Designing a minibinder against a DUF3617 family protein

The target was a DUF3617 family protein from Phenylobacterium.

Target sequence: MAAVLAPVAARADAVPLPGYWELSNTTTMVLSARTAERKCFTAADILKVLEGPSNRHYQCAYPKRVVGNGHIELAGTCVTKHGQVAEITAVGDYGPSAFRLQAKLRTRIGGVLLTGAASTQARRLGDTCPVSLQP

Starting binder sequence: SSFEPLFEFLYFYFFNGGGSDPEEFKEFLSAVKEFAKKKGVSEEDYEKIEDIVEMFYYFVRLSD

The predicted pose of the binder on its target:
Amino acid sequence: MAAVLAPVAARADAVPLPGYWELSNTTTMVLSARTAERKCFTAADILKVLEGPSNRHYQCAYPKRVVGNGHIELAGTCVTKHGQVAEITAVGDYGPSAFRLQAKLRTRIGGVLLTGAASTQARRLGDTCPVSLQP
Amino acid sequence: SSFEPLFEFLYFYFFNGGGSDPEEFKEFLSAVKEFAKKKGVSEEDYEKIEDIVEMFYYFVRLSD
Repeated sequence: MAAVLAPVAARADAVPLPGYWELSNTTTMVLSARTAERKCFTAADILKVLEGPSNRHYQCAYPKRVVGNGHIELAGTCVTKHGQVAEITAVGDYGPSAFRLQAKLRTRIGGVLLTGAASTQARRLGDTCPVSLQP
Repeated sequence: SSFEPLFEFLYFYFFNGGGSDPEEFKEFLSAVKEFAKKKGVSEEDYEKIEDIVEMFYYFVRLSD
């Protein structure tokens, strides 16, 4: 029976739900830039958020990765398509209908230290995405 | 350093809402490349800068 498998008041990790989301992004190196966008997140997309960003533009490894209880912490490195290495740290909070991620990076190009910060604040708008944003 | 004017141009473009559309972002990168060439930034260093700019762009968007 399900009662043994679903303890009452047990810490259910309330990960973000798939669906229609609004993201508000800020990127800062010297000046800040803010953008807003709407996305349709599948369950697979949500897993990528919790595992740490990685895509065709860069590959990352996060030896420090703590995820649970509405909190995420990452530290590691990303390698770009031409081999540039950046150190990344990120912290965040999440729930079923909202998440926030704040990341910092550090890299060195031609002997020049380059640092940057990025943050995302996301809120869920509903279960159904507009047809134009569906996979 | 020799990269500061390039970074100011990049931040000005992003600050004014440029690069929100993937096609516009590609056009922006082409303009940045021309600017970097005029400032004497080596092609190798530009490629590294471009990689980092692209990483930032897609990192905050959680997208490809």

All structures and binding effects described here were computed, and none was measured.

The first mutant was Phe3Met/Ile49Phe. In the starting binder, the initial baseline, Phe3 touched target Val112 and Ile49 touched target Ile109. Following these replacements, predicted binding was enhanced, and the mutant became the baseline. Met3 reached both target residues while Phe49 only grazed Ile109, suggesting that flexible methionine suited this hydrophobic patch.

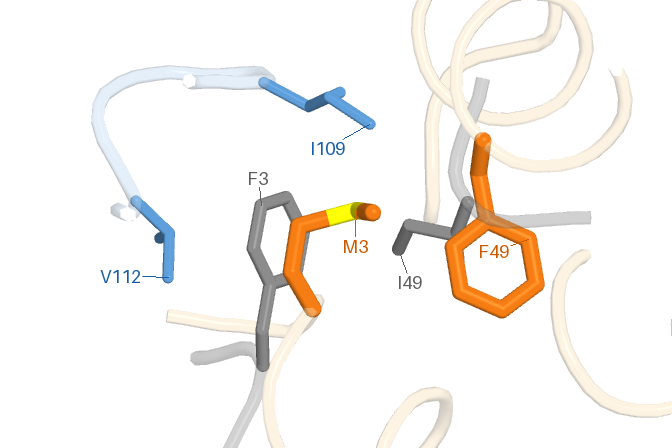
Phe3Met/Ile49Phe beside target Ile109 and Val112, with old side chains gray, new ones orange and target residues blue. Only one of the repeated predictions is pictured each time, with dashes for its possible hydrogen bonds; the text follows the consensus of the predictions, so the two can differ.

Asp51Ala/Arg61Ile changed an aspartate hydrogen-bonded to target Thr80 and His82 and an arginine salt-bridged to target Glu37. The pair weakened predicted binding and was dropped. No reliable bound structure emerged, plausibly because neither nonpolar side chain could replace those polar interactions.

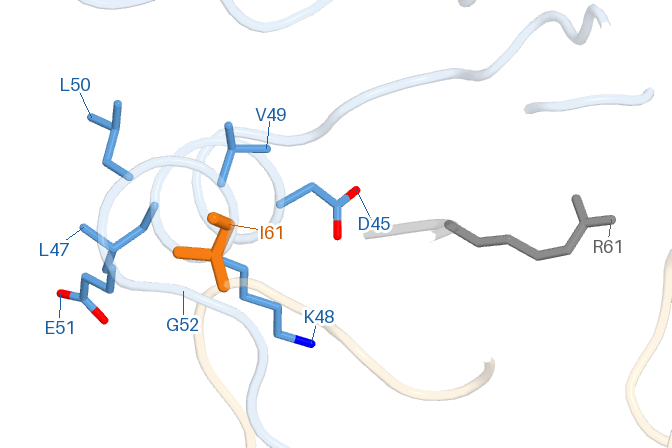
Arg61Ile, laid onto the baseline pose, near target Asp45, Lys48 and Val49.

In Tyr11Phe/Glu47Asn/Phe59Tyr, the old Tyr11 touched target Leu31, Glu47 grazed target His82, and Phe59 lay against target Pro53 and Ile88. This mutant was predicted to bind much like the baseline, which stayed. Phe11 met target Met29, Asn47 rested on His82, and Tyr59 hydrogen-bonded to target Tyr62. Contacts lost at binder Met3 and Phe7 may have offset these gains.

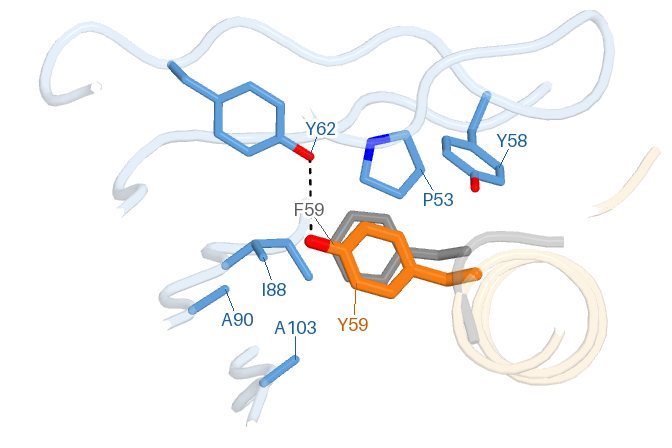
Phe59Tyr among target Pro53, Tyr58, Tyr62 and Ile88.

Next came Tyr11His/Phe49Met/Ile52Arg/Phe56Leu. Tyr11 and Phe49 lay by target Leu31 and Ile109, Ile52 touched target Gln84, Leu105 and Thr107, and Phe56 covered target Met29, Leu105, Gly116 and Ala117. After these replacements, predicted binding was greatly reduced, and the baseline stood. The mutant could not be placed confidently; forcing charged arginine into a partly hydrophobic site was one possible cause.

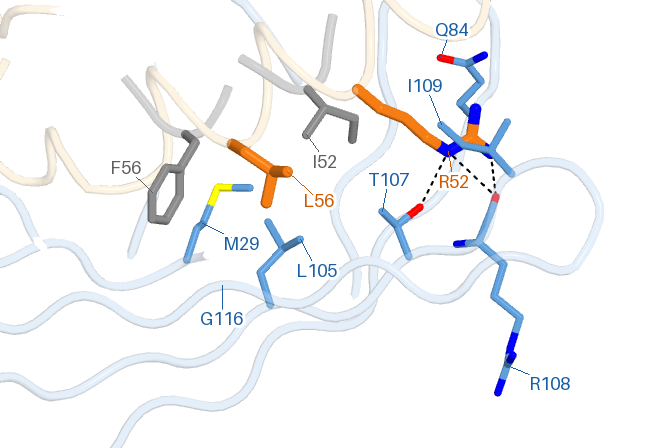
Ile52Arg/Phe56Leu near target Met29, Gln84, Leu105 and Thr107.

Met55Ala/Phe59Met/Leu62Gln involved three hydrophobic residues: Met55 against target Tyr58, Cys78 and Leu105, Phe59 against target Pro53 and Ile88, and Leu62 against target Val49, Phe99 and Leu101. The combination weakened modelled binding and was discarded. Its placement was uncertain, perhaps because smaller or more polar side chains covered these nonpolar surfaces poorly.

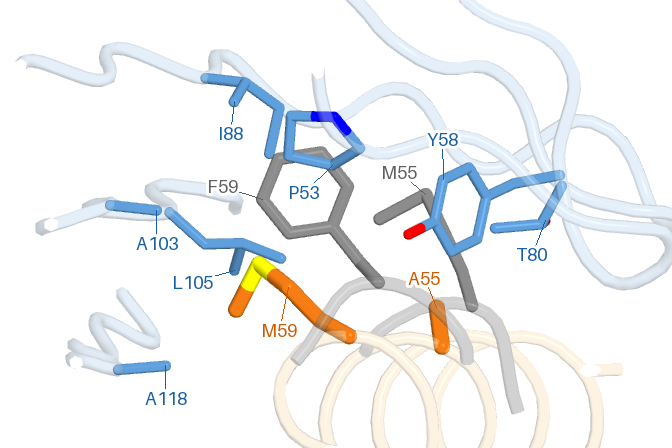
Met55Ala/Phe59Met beside target Pro53, Tyr58, Ile88 and Leu105.

Tyr11Phe/Asp45Ile/Phe56His altered residues that touched, respectively, the target's Leu31, Ile109 and patch around Met29 and Leu105. This mutant was expected to bind more loosely and was not kept. No dependable complex was obtained. Since Phe11 had been tolerated earlier, suspicion fell on Ile45 or on polar His56 facing a nonpolar surface.

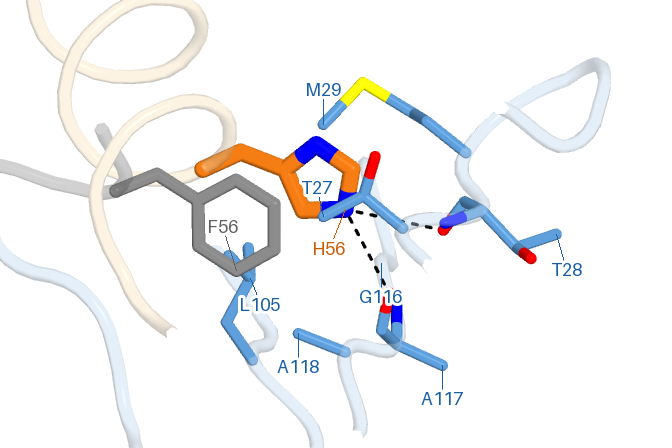
Phe56His facing target Met29, Leu105 and Gly116.

Asp51Glu/Phe56Ile lengthened the side chain bonded to target Thr80 and His82 and replaced the ring over target Met29 and Leu105. Following this pair, computed binding was reduced, leaving the baseline in place. The new contacts were unresolved. Glutamate may have overshot its partners, or branched isoleucine may have lacked the ring's reach.

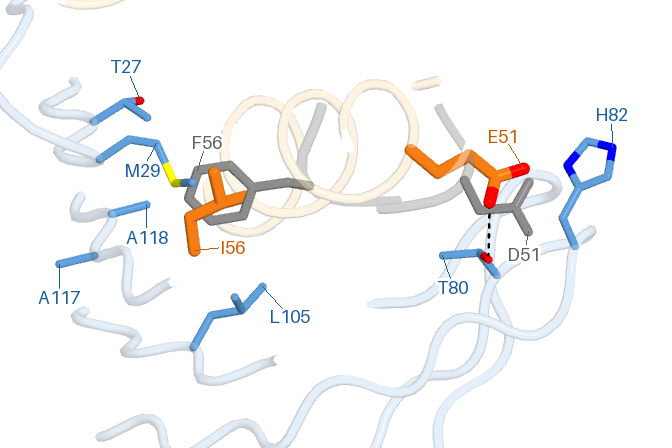
Asp51Glu/Phe56Ile with target Met29, Thr80, His82 and Leu105.

Before Tyr11Arg/Lys48Asn/Val60Phe, binder Tyr11 touched target Leu31, Lys48 lay along target Gln84 and Ile109, and Val60 reached only target Ala118. The replacements strengthened predicted binding and were carried forward. Arg11 had no stable partner, Asn48 hydrogen-bonded to Gln84, and Phe60 spread across target Pro53, Leu101, Ala118, Ser119 and Thr120. The ring probably filled space that valine had left empty.

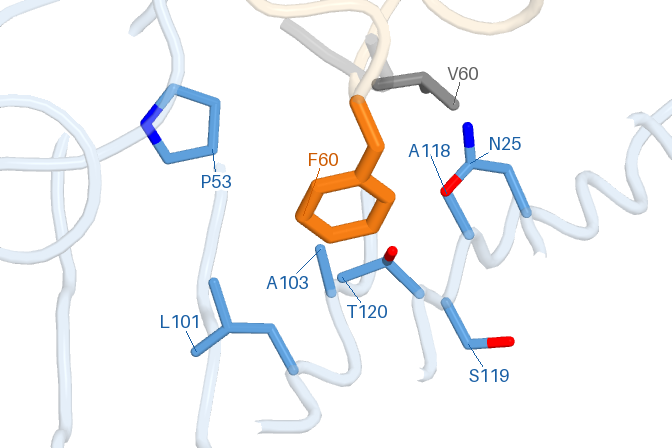
Val60Phe among target Pro53, Leu101, Ala118 and Thr120.

Ser1Asp/Phe60Val exchanged that ring for valine again and replaced a serine that skimmed target Gly110 and Val112. The mutant bound more loosely in the prediction and was set aside. Asp1 remained peripheral, while Val60 touched Ala118 and made a backbone hydrogen bond to Thr120 of the target. This supported the ring's importance, although Asp1 could have contributed.

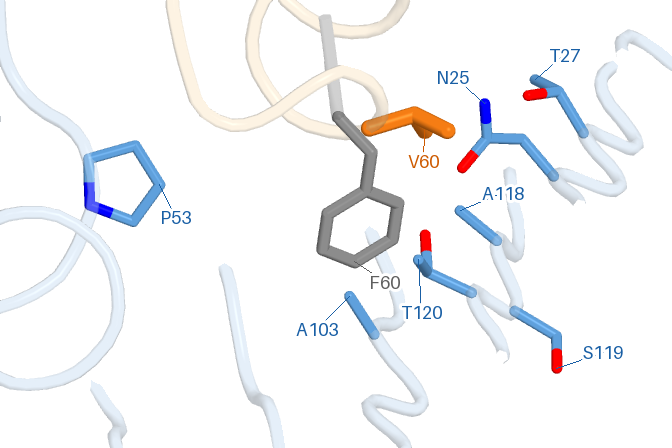
Phe60Val near target Pro53, Ala118 and Thr120.

In Leu10Gln/Val53Gly, the original leucine rested on target Val30 and the valine brushed target Met29. With these replacements, predicted binding was reduced, so neither was kept. The binder shifted, Gln10 formed a backbone hydrogen bond with Met29, and Gly53 made no lasting contact. Lost hydrophobic packing and glycine's tendency to loosen helices were both plausible causes.

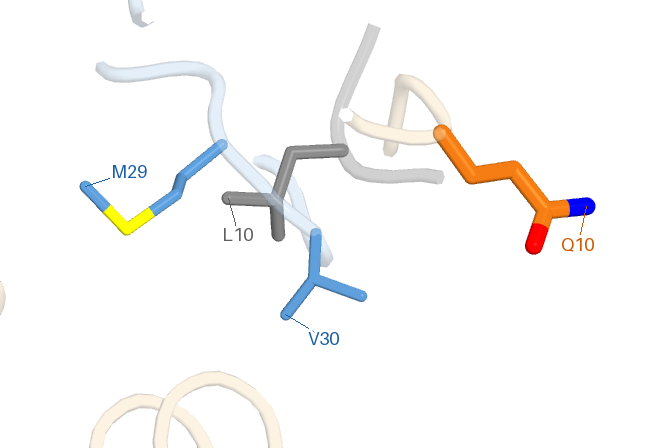
Leu10Gln by target Met29 and Val30, with the old binder laid onto the new pose.

Phe15His/Asp51Thr/Phe56Trp/Leu62Met changed residues at four target sites: Leu31, the Thr80 and His82 pair, the Met29 and Leu105 patch, and Phe41. It left predicted binding essentially unchanged and was not adopted. His15 lost contact, Thr51 kept a hydrogen bond to Thr80, and Met62 met target Val49 and Pro53. Trp56 packed broadly and hydrogen-bonded to the target backbone at Thr28 and Ala117. Gains and losses may have cancelled.

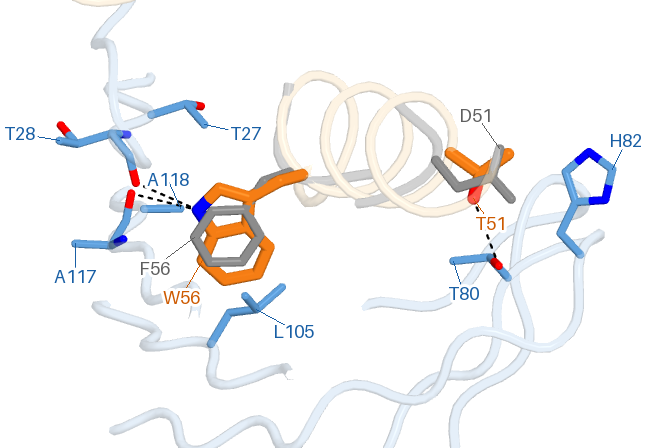
Asp51Thr/Phe56Trp beside target Thr28, Thr80, His82 and Ala117.

Before Gly18Ile/Val53Met/Ser63Asn, Gly18 had no regular partner, Val53 brushed target Met29, and Ser63 hydrogen-bonded to target Lys39. This mutant was predicted to bind more tightly and became the baseline. Ile18 touched target Leu31 and paired its backbone with target Ser32, while Met53 settled against Met29. Asn63 hydrogen-bonded to the target backbone at Asp45 and Ser54. Better anchoring of both loop and tail probably helped.

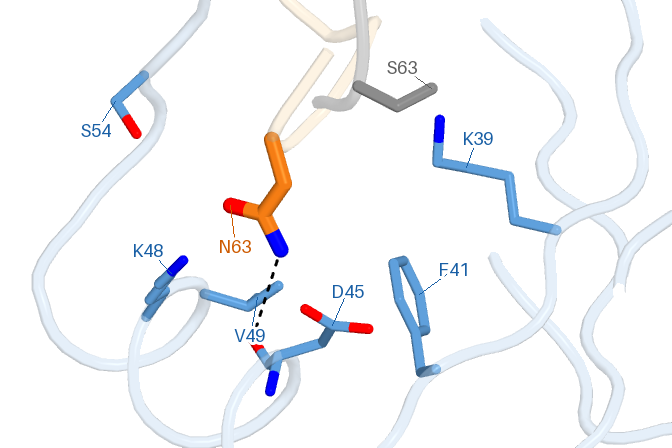
Ser63Asn among target Lys39, Asp45, Lys48 and Ser54.

In Gly19Ile/Glu47Gln/Phe56Met/Arg61Lys, the old Gly19 lacked steady contact, Glu47 grazed target His82, Phe56 covered target Met29 and Leu105, and the Arg61 backbone bonded to target Asn55. Following these replacements, modelled binding was enhanced, and all were retained. Ile19 touched target Leu31 and Ala33 and paired its backbone with target Ser32 and Arg34, probably securing the loop along that strand. Gln47 leaned on His82, Met56 kept the hydrophobic patch covered, and Lys61 salt-bridged to target Glu37.

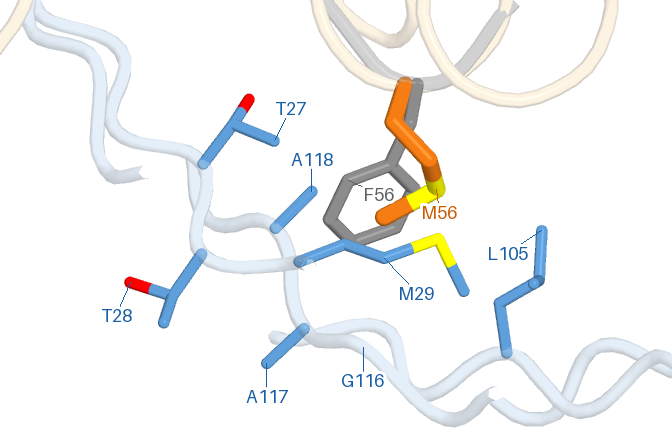
Phe56Met facing target Thr27, Met29 and Leu105.

Phe7Val/Phe60Gln replaced one ring lying on target Val112 and Leu114 and another seated among target Pro53, Leu101 and Ala118. The pair weakened computed binding and was dropped. Val7 scarcely reached its partners. Gln60 hydrogen-bonded to target Thr27 and Thr120 but lost Pro53 and Leu101, suggesting that the new polar bonds did not repay the lost hydrophobic burial.

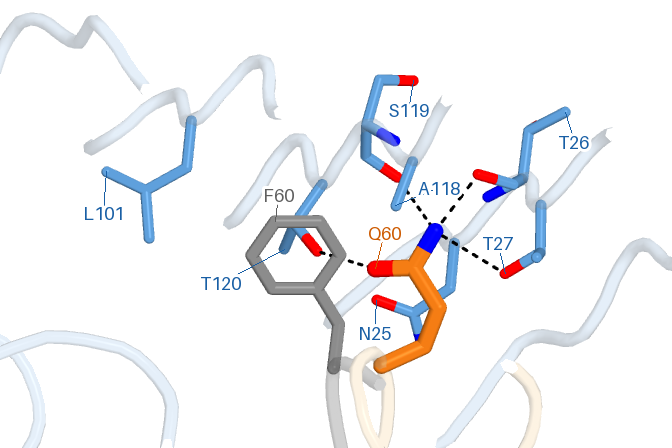
Phe60Gln near target Asn25, Thr27, Ala118 and Thr120.

Ser2Pro/Gly17Val involved a serine with no consistent target contact and a glycine just within reach of target Ser32. The mutant was expected to bind more tightly and became the baseline. Neither new residue gained contacts, so the cause was unclear, although binder Phe14, Phe28 and Phe49 now touched target Leu31, Val30 and Ile109, respectively. A stiffer backbone was one possibility.

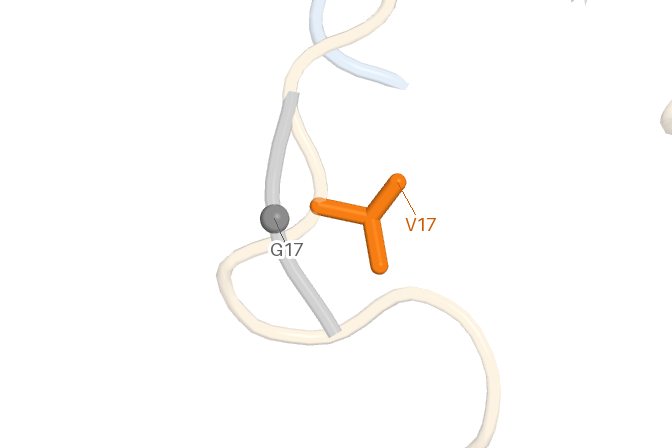
Gly17Val, with no target residue near enough to be drawn.

Glu4Arg/Glu54Arg reversed two charges, where Glu4 touched target Val112 and Glu54 hydrogen-bonded to target His57. After these replacements, predicted binding was enhanced, and both were carried forward. Arg4 still touched Val112, Arg54 only grazed His57, and some packing elsewhere disappeared. The contacts did not explain the gain.

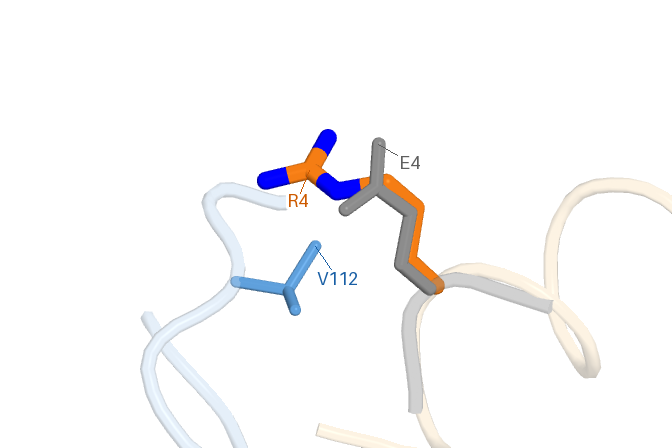
Glu4Arg beside target Val112.

Asp51Arg/Met55Trp/Phe60Asn changed the aspartate bonded to target Thr80 and His82, the methionine against target Tyr58 and Thr80, and the ring by target Pro53 and Leu101. It greatly weakened predicted binding, and the baseline stood. No trustworthy bound arrangement was found. Reversed charge, added bulk and loss of the ring could each have contributed.

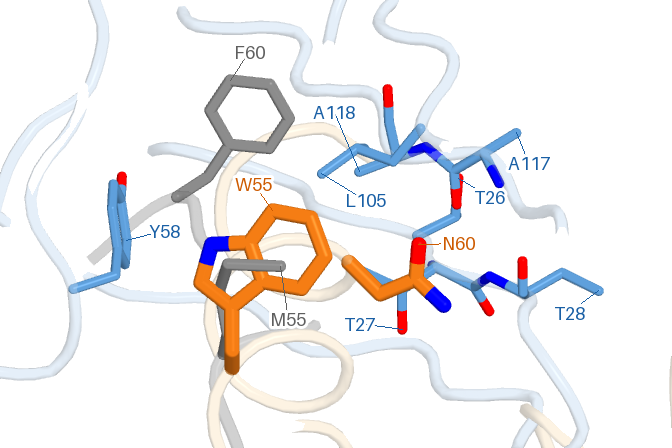
Met55Trp/Phe60Asn, laid onto the baseline pose, near target Thr27, Tyr58, Leu105 and Ala118.

The best design was therefore the baseline reached with Glu4Arg/Glu54Arg. It had a confidently modelled interface and was predicted to bind far better than the starting binder.

Final binder sequence: SPMRPLFEFLRFYFFNVIISDPEEFKEFLSAVKEFAKKKGVSEEDYQNFEDIMRMMYYFFKLND

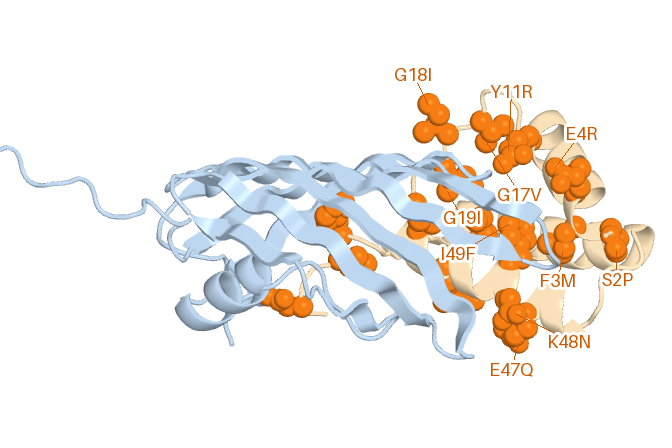
The final complex, with the target pale blue, the binder pale orange and side chains that differ from the start as orange spheres.

Overall, the predictions favored a largely hydrophobic interface carried by the binder's third helix and tail. The best-supported preference was phenylalanine at binder position 60, facing target Pro53, Leu101 and Ala118. Nonpolar residues persisted at binder positions 52, 55, 59 and 62, while position 56 accepted methionine, phenylalanine or tryptophan. Favored polar anchors were a short hydrogen-bonding side chain at 51 for target Thr80, asparagine at 48 and 63, and a positive charge at 61 for target Glu37. Binder Met3, Phe7 and Leu10 extended the hydrophobic surface, and isoleucines at 18 and 19 lay along target residues 31 to 34.

The predictions disfavored mutants with small or polar residues at binder position 60, alanine or long charged residues at 51, arginine at 52, glycine at 53, alanine or tryptophan at 55, and leucine, isoleucine or histidine at 56. Because replacements always came in groups, each of these preferences remained an inference.